# An antibody Fv against a mixed polar and hydrophobic site on ClpS

This site asks a binder to do two kinds of chemistry at once. Exposed aromatic and aliphatic side chains lie among acidic and basic ones, and burying the first group risks stripping water from the second without offering anything in return. The target is the ATP-dependent Clp protease adapter protein ClpS from Alphaproteobacteria, and the binder is an antibody Fv. All structures and binding effects here are predicted, and none has been measured.

Target sequence: MSDIFSAADKPSTIERPKDETRPKLARPRLHKVILLNDDYTPREFVVMLLKAEFGMNEPQALGVMLTAHRRGACVVAVFPRDVAETKSARASDAARAKGYPLMFTTEPEE

Starting Fv: VH: EVQLVQSGAEVKKPGESLKISCKGSGYTFTRYAIGWVRQMPGKGLEWMGIIFIKINLIRYSPSFQGQVTISADKSITTAYLQWSSLKASDTAMYYCARSGGGGYSRARHLWGQGTLVTVSS VL: DIVMTQTPLSSPVTLGQPASISCRSSQSLADILDNNLLSWLQQRPGQPPRLLIYEASNRYSGVPDRFSGSGAGTDFTLKISRVEAEDVGVYYCMQSRQLPITFGGGTKVEIK

Predicted structure:
């Protein structure tokens, strides 16, 4: 937790059943949206998609694309789970609509 | 060892169906795409299409759209090229090819040995 | 579709002499990173194609240094500095800038 809510959709708290102590409200976990590299999607399409779907400027989108190319994957953004999953799915579907294998996935932020 | 091994030569008659295979070994099959290339006797290379294995996405050359079916079976690391009804003009050598790894390459650095398909009455 | 035009059609060469093969594309093969997505393939008689050069100028692993590629945009060249008997075969340029992938018509290199 300590310091990281970066998404526009502030998470709600999660209440747990009581135990020997009073219950503590848990903050919803943030999830990373991760771009997976592939060797087939045109680089200009990747840049354009990152700008359109994630609001990046061109230097940001180029940096993400190059990192994914070099390392196999790159974190694109962090959101509450439902937003991360929705944006990941929308971006992947946009690629599929153009016939490209580009893929986004999500995982919890630690 | 990294390799693509194709099924053996086929002799067929017009109108018969055929499914030829390309088995990848020695690498993570789902991380790469497999393309199919036709070479008619005495002619050059023609790209037929590609399958992006991980997501089962298939793209055909316009010249081959509707003429063949490309598929794969991840569990046995095998890609396929299939005709529902062969024509004499399908007589050719058929290659499968995998792109290079490491980012930028759609270059075909690994090729199968080829499958000769002969279609004659 | 990107049309690839390859010349010459046939290149008979004296053993030990250079050979040069030209490939032109109907559109630029440079991507947003300024890499030219042009490959050269060699097909020896009776064999499948094999990769020689990728991204216009990079030799693939195990390819002898007598093979070199150059060019950018729409004009590309493969050179063999000193042709050896094992270099006999057909050479193809291939663009992978966009689907469908397309090939040049091929250049037959043969010893005269």
């Amino acid at each position: 937790m300590s310091d990281i809510f970066s998404a526009a959709d502030k998470p709600s708290t999660i209440e747990r059943p009581k135990d020997e102590t009073r219950p503590k409200l848990a903050r919803p976990r943030l999830h990373k949206v991760i771009l997976l590299n592939d060797d087939y999607t045109p680089r200009e399409f990747v840049v354009m998609l990152l700008k359109a779907e994630f609001g990046m400027n061109e230097p940001q989108a180029l940096g993400v694309m190059l990192t994914a190319h070099r390392r196999g994957a790159c974190v694109v953004a962090v959101f509450p789970r439902d937003v991360a999953e929705t944006k990941s799915a929308r971006a992947s579907d946009a690629a599929r609509a153009k016939g490209y294998p580009l893929m986004f996935t999500t995982e919890p932020e630690e | 060892e990294v390799q693509l091994v194709q099924s053996g030569a086929e002799v067929k008659k017009p109108g018969e169906s055929l499914k030829i295979s390309c088995k990848g070994s020695g690498y993570t099959f789902t991380r790469y795409a497999i393309g199919w290339v036709r070479q008619m006797p005495g002619k050059g290379l023609e790209w037929m299409g590609i399958i992006f294995i991980k997501i089962n996405l298939i793209r055909y050359s316009p010249s081959f759209q509707g003429q063949v079916t490309i598929s794969a079976d991840k569990s046995i690391t095998t890609a396929y090229l299939q005709w529902s009804s062969l024509k004499a003009s399908d007589t050719a050598m058929y290659y499968c090819a995998r792109s290079g790894g490491g980012g930028y390459s759609r270059a075909r650095h690994l090729w199968g040995q080829g499958t000769l398909v002969t279609v004659s009455s | 579709d990107i049309v690839m035009t390859q010349t010459p059609l046939s290149s008979p060469v004296t053993l030990g002499q250079p050979a040069s093969i030209s490939c032109r594309s109907s559109q630029s093969l440079a991507d947003i990173l300024d890499n030219n997505l042009l490959s050269w393939l060699q097909q020896r008689p009776g064999q499948p194609p094999r990769l020689l050069i990728y991204e216009a100028s990079n030799r693939y692993s195990g390819v002898p240094d007598r093979f070199s590629g150059s060019g950018a945009g729409t004009d590309f060249t493969l050179k063999i500095s000193r042709v050896e008997a094992e270099d006999v075969g057909v050479y193809y340029c291939m663009q992978s800038r966009q689907l469908p992938i397309t090939f040049g018509g091929g250049t037959k290199v043969e010893i005269k």

Numbering runs sequentially along each chain, with no antibody scheme applied. In the starting model, the heavy chain covers the target loops carrying Tyr40 and Pro101. The light chain faces a helical surface where target Arg43 and Glu44 sit near target Met65 and Leu66. Each mutant is made from the current lead, the best design so far, and compared with it.

## The hydrophobic contacts and target Arg43

For heavy Phe52Glu, the model expects binding to fall. The phenylalanine, in CDR-H2, rests against target Tyr40 and Pro101, both good partners for an aromatic ring. The mutant cannot be placed reliably on the target, but a carboxylate would probably pay for leaving water while replacing little of that packing. The starting design remains the current lead.

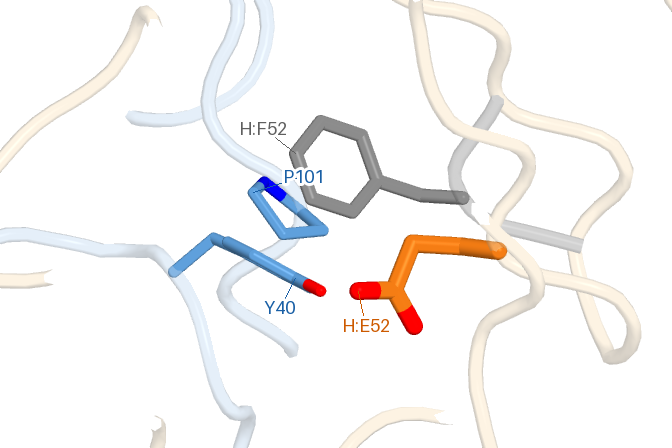
Heavy Phe52Glu beside target Tyr40 and Pro101, with the old side chain in gray, the new one in orange and target residues in blue. Only one of the repeated predictions is pictured each time, with dashes for its possible hydrogen bonds; the description keeps to bonds found in a majority of the models.

If you make heavy Gly103His + light Leu33Met, predicted binding goes down. The CDR-H3 glycine only grazes target Arg43 and His69, while the CDR-L1 leucine lies on target Met65 and Leu66. Histidine might crowd the loop, or the more flexible methionine might settle less well on the patch. With no dependable model of the complex and two simultaneous changes, we cannot say which matters, and neither is kept.

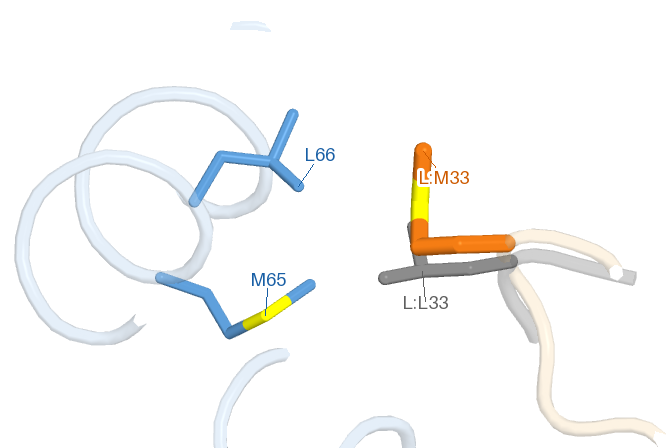
Light Leu33Met with target Met65 and Leu66.

The predicted binding outcome for light Asn35Asp, set against the current lead, is a large gain. This CDR-L1 asparagine has no persistent contact with the target, whereas aspartate forms a salt bridge with target Arg43. Nearby, light Asp31 also comes to lie against that arginine. Asparagine and aspartate are almost the same shape, so the added negative charge is the likely source of the benefit. This mutant becomes the current lead.

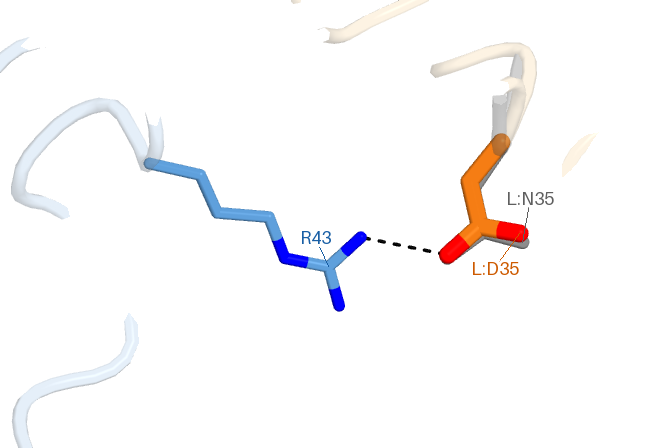
Light Asn35Asp with target Arg43.

The computed consequence of heavy Phe52Gly + light Asp35Arg is greatly weakened binding. One substitution removes the ring that covers target Tyr40 and Pro101, and the other turns the salt-bridge partner of target Arg43 into a like charge. Either could do harm, but their shares cannot be separated, and the model settles on no convincing arrangement. The pair is dropped.

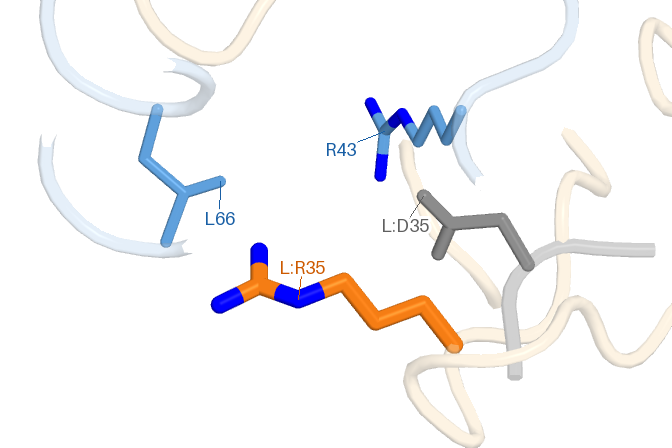
Light Asp35Arg with target Arg43 and Leu66.

## Packing along the target's loops and helices

The heavy Ala33Phe mutant underperforms the current lead in predicted binding. This CDR-H1 alanine sits against target Tyr40 and hydrogen-bonds to it through its own backbone. Phenylalanine reaches further, touching target Asp38, Tyr40 and Pro101, but the hydrogen bond disappears. A small side chain seems to allow a close approach that extra surface does not make up for, and alanine stays.

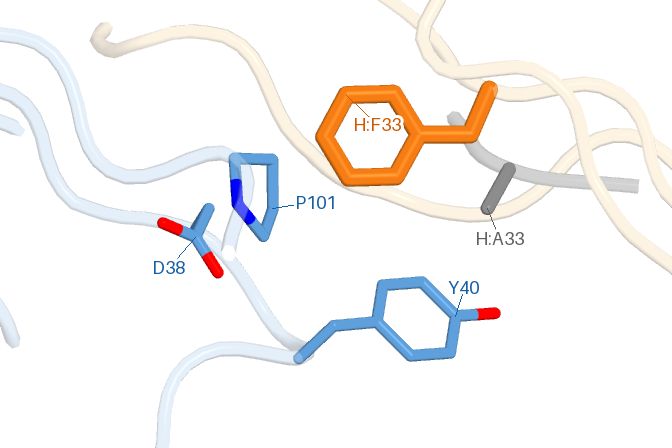
Heavy Ala33Phe with target Asp38, Tyr40 and Pro101.

For light Leu33Ile, the model expects binding to hold about level. In the current lead, the leucine contacts target Arg43 and Met65. Isoleucine keeps the arginine contact and trades the methionine for target Leu66. This looks like an even exchange between nonpolar neighbours, suggesting some tolerance for side-chain shape. The current lead retains leucine.

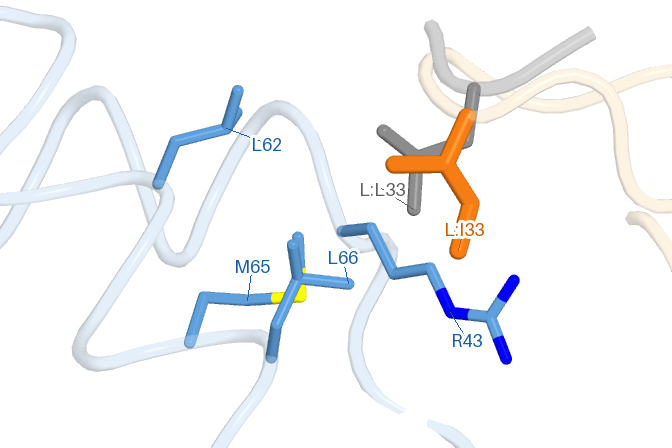
Light Leu33Ile with target Arg43, Leu62, Met65 and Leu66.

Make heavy Ile55Val + heavy Arg108Phe, and modelled binding goes up. In CDR-H2, valine preserves the isoleucine's contacts with target Arg96 and Pro101 and adds target Met103. In CDR-H3, an arginine with no stable target contact gives way to a phenylalanine that just brushes target Tyr40. Meanwhile, heavy Arg106 gains hydrogen bonds to the backbone of target Asp39 and Tyr40, and its own backbone bonds to that tyrosine.

The heavy loops may therefore be seating better together, although the effect cannot be assigned to either substitution. Both are carried into the new lead.

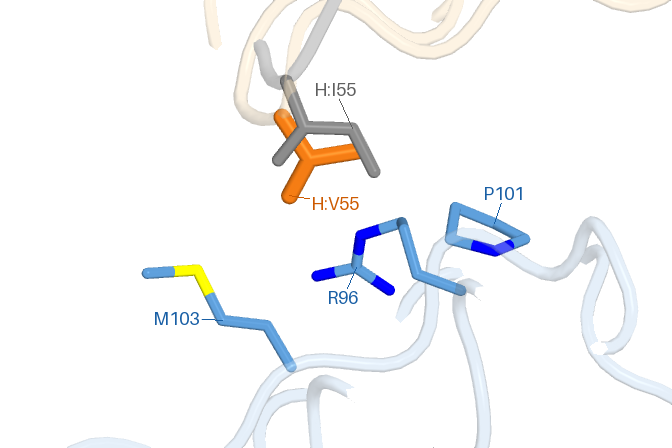
Heavy Ile55Val with target Arg96, Pro101 and Met103.

## Around target Asp39 and Tyr40

Relative to the current lead, the expected outcome for heavy Ile50Thr is a loss of binding. The CDR-H2 isoleucine leans on target Tyr40, and the smaller, more polar threonine no longer holds that contact. The backbone hydrogen bond from heavy Arg106 to the same tyrosine also goes. Isoleucine plausibly helps position the ring for its other partners, and it is retained.

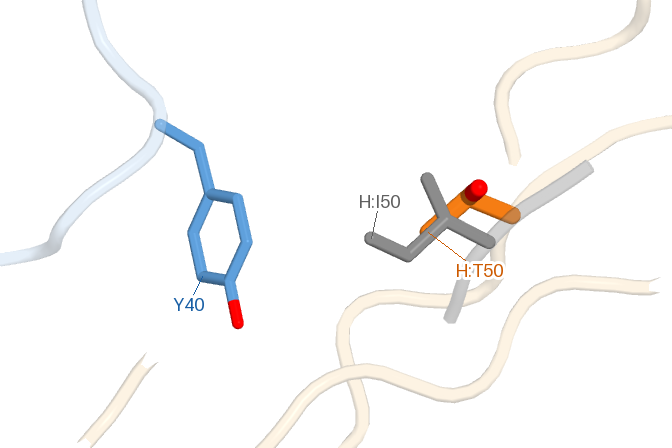
Heavy Ile50Thr with target Tyr40.

Heavy Arg106Phe has the predicted consequence of weakening binding. Phenylalanine still lies against target Tyr40, but the arginine's hydrogen bonds to target Asp39 and Tyr40 are gone. Contacts loosen elsewhere too: heavy Ile50 leaves target Tyr40, heavy Val55 leaves target Met103, and heavy Leu57 leaves target Arg96. That spread suggests this CDR-H3 arginine helps hold CDR-H2 in register, and the mutant is set aside.

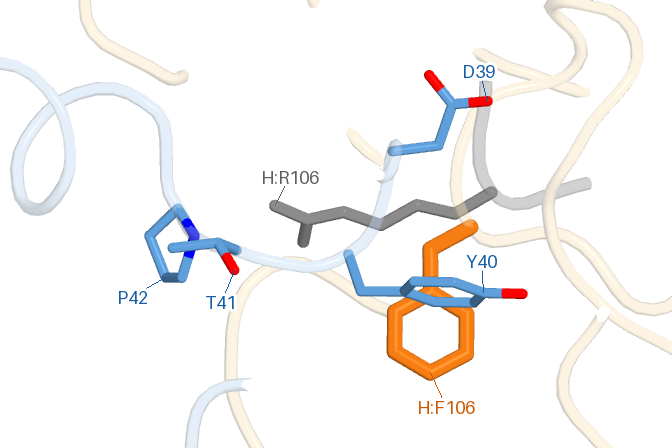
Heavy Arg106Phe with target Asp39, Tyr40, Thr41 and Pro42.

The heavy Arg106Lys mutant also trails the current lead in computed binding. Lysine keeps the positive charge and contacts target Asp39 and Tyr40, yet it reproduces none of the hydrogen bonds. Taken with the phenylalanine result, this implies that neither bulk nor charge is enough. The position probably depends on the flat guanidinium group, whose donors can reach neighbouring backbone carbonyls, and arginine stays.

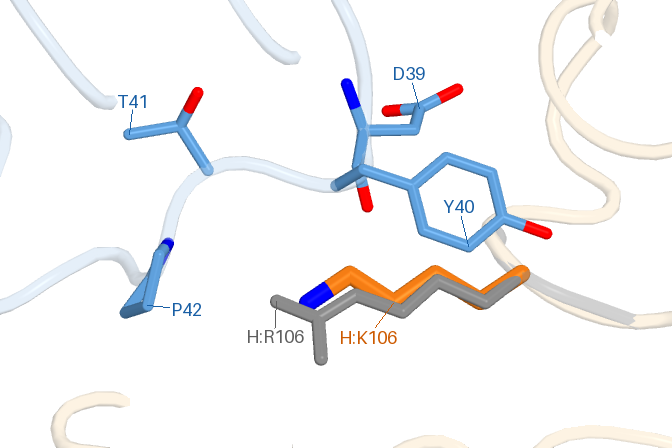
Heavy Arg106Lys with target Asp39, Tyr40, Thr41 and Pro42.

## The light-chain loops and the CDR-H3 glycines

For light Leu37Phe, the model expects binding to rise. The CDR-L1 leucine makes no lasting contact with the target, and phenylalanine only skims target Arg43. So light a touch does not explain the gain. The larger ring might brace the surrounding binder loops, but that is conjecture. This mutant takes over as the current lead.

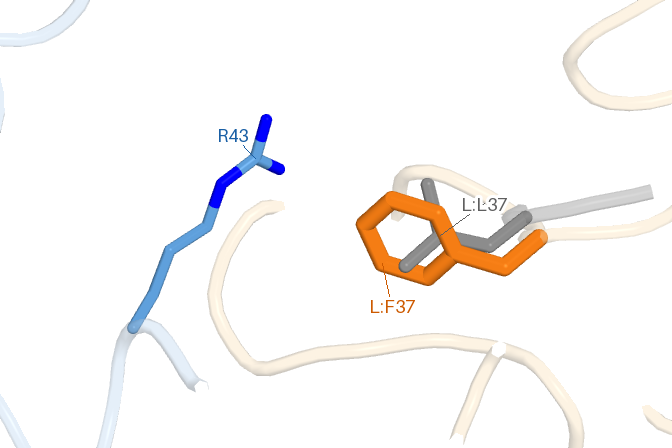
Light Leu37Phe with target Arg43.

If you make light Leu33Asp, predicted binding drops. The leucine now spans target Arg43, Met65 and Leu66. Aspartate forms a salt bridge with the arginine but gives up both hydrophobic neighbours, and heavy Leu57 and Arg59 lose their packing against target Gly99. Since isoleucine is tolerated here, nonpolar coverage appears to be worth more at this position than another charge pair. Leucine is kept.

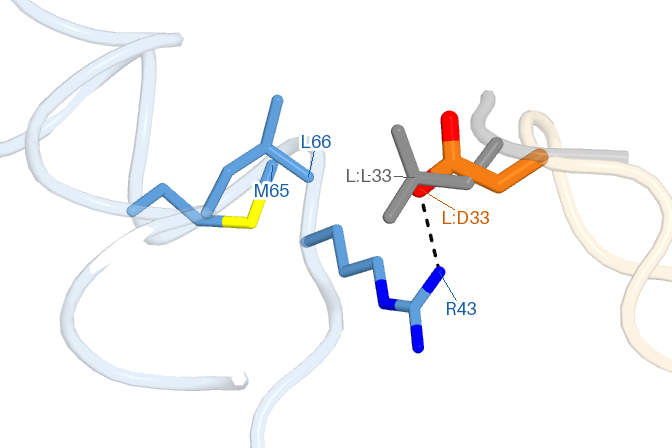
Light Leu33Asp with target Arg43, Met65 and Leu66.

The modelled binding outcome for heavy Gly101Asn + light Arg97Gln, compared with the current lead, is roughly a wash. Asparagine preserves the CDR-H3 glycine's backbone hydrogen bond to target Asp39. In CDR-L3, glutamine loses the arginine's salt bridge to target Glu44 and finds no steady replacement. Either that bridge contributes little, as is common for exposed ion pairs, or the heavy-chain change offsets its loss. The current lead is unchanged.

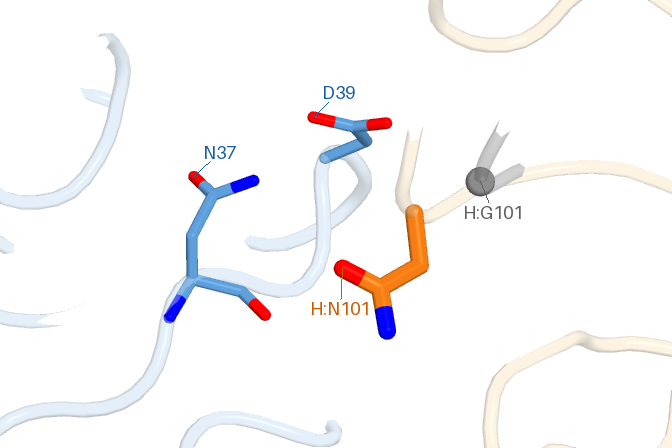
Heavy Gly101Asn with target Asn37 and Asp39.

The expected consequence of heavy Gly100Arg + light Arg97Asn is much weaker binding. The bridge to target Glu44 is lost again. In CDR-H3, the glycine lightly touches target Asp39 and Tyr40, while arginine grazes only the aspartate. Heavy Gly102 gains a backbone hydrogen bond to target Asp39, and heavy Arg106 loses its backbone bond to target Tyr40.

Because the previous mutant tolerates losing the bridge, distortion of CDR-H3 by the bulky arginine is a reasonable suspicion. However, asparagine need not behave like glutamine at light position 97, and neither substitution is tested alone. Both are discarded.

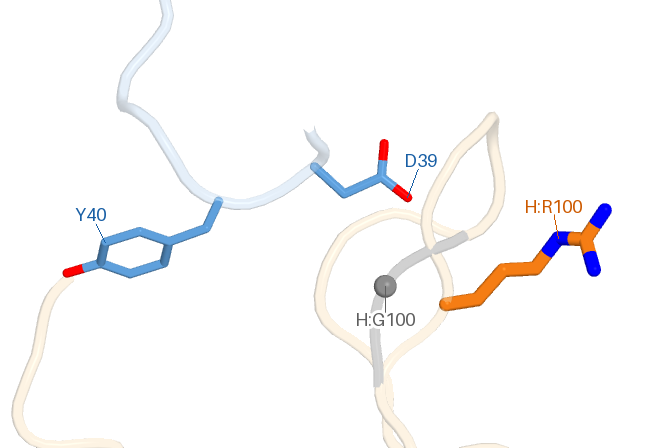
Heavy Gly100Arg with target Asp39 and Tyr40.

The light Asp31Arg mutant falls far below the current lead in predicted binding. This CDR-L1 aspartate lies against target Arg43 and forms a salt bridge with it, despite being close to the like charge of target Glu44. An arginine might seem able to pair with that glutamate, but it holds no consistent target contact.

Light Arg97 also loses its bridge to target Glu44, light Leu33 slips off target Met65, and heavy Arg59 stops packing against target Gly99. Repulsion from target Arg43 probably unsettles the wider interface, and aspartate stays.

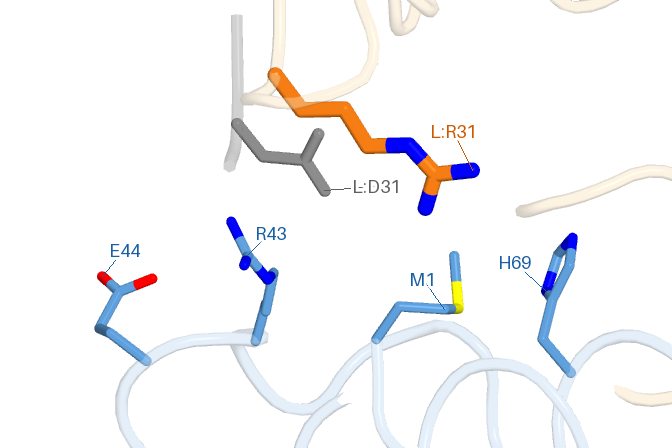
Light Asp31Arg with target Arg43, Glu44 and His69.

## The interface as a whole

The best-ranked design carries heavy Ile55Val + heavy Arg108Phe + light Asn35Asp + light Leu37Phe. It is predicted to bind far better than the starting Fv, and its interface is modelled with confidence.

Final Fv: VH: EVQLVQSGAEVKKPGESLKISCKGSGYTFTRYAIGWVRQMPGKGLEWMGIIFIKVNLIRYSPSFQGQVTISADKSITTAYLQWSSLKASDTAMYYCARSGGGGYSRAFHLWGQGTLVTVSS VL: DIVMTQTPLSSPVTLGQPASISCRSSQSLADILDDNFLSWLQQRPGQPPRLLIYEASNRYSGVPDRFSGSGAGTDFTLKISRVEAEDVGVYYCMQSRQLPITFGGGTKVEIK

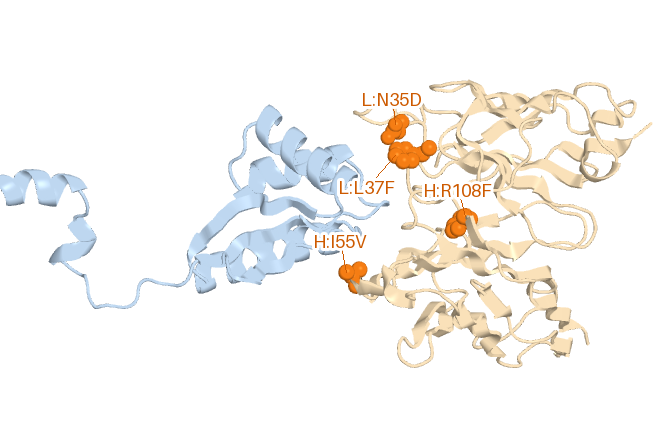
The final complex, with the target in pale blue, the binder in pale orange and side chains that differ from the start as orange spheres.

On the heavy chain, the predictions favor a close enclosure of target Tyr40: hydrophobic Ile50 and Phe52, a small residue at position 33, and Arg106 hydrogen-bonding to the target loop. Heavy Ser99 and the backbone of heavy Gly101 add hydrogen bonds to target Tyr40 and Asp39, respectively. Heavy Val55 and Leu57 cover the surface around target Pro101, while heavy Arg59 bonds to the backbone of target Gly99. Heavy Val55 and Phe108 are supported only as a pair.

On the light chain, the predictions favor aspartates at positions 31 and 35 to meet target Arg43, with leucine or isoleucine at position 33 for the adjacent hydrophobic patch. They also prefer light Phe37, for reasons the contacts leave unclear. The salt bridge from light Arg97 to target Glu44 may be more dispensable.

They disfavor positive charge facing target Arg43, polar or acidic replacements at the hydrophobic contacts, and added bulk at heavy position 33 and possibly heavy position 100. Even lysine is predicted to be an inadequate stand-in for heavy Arg106, where hydrogen-bond geometry seems to matter beyond charge alone.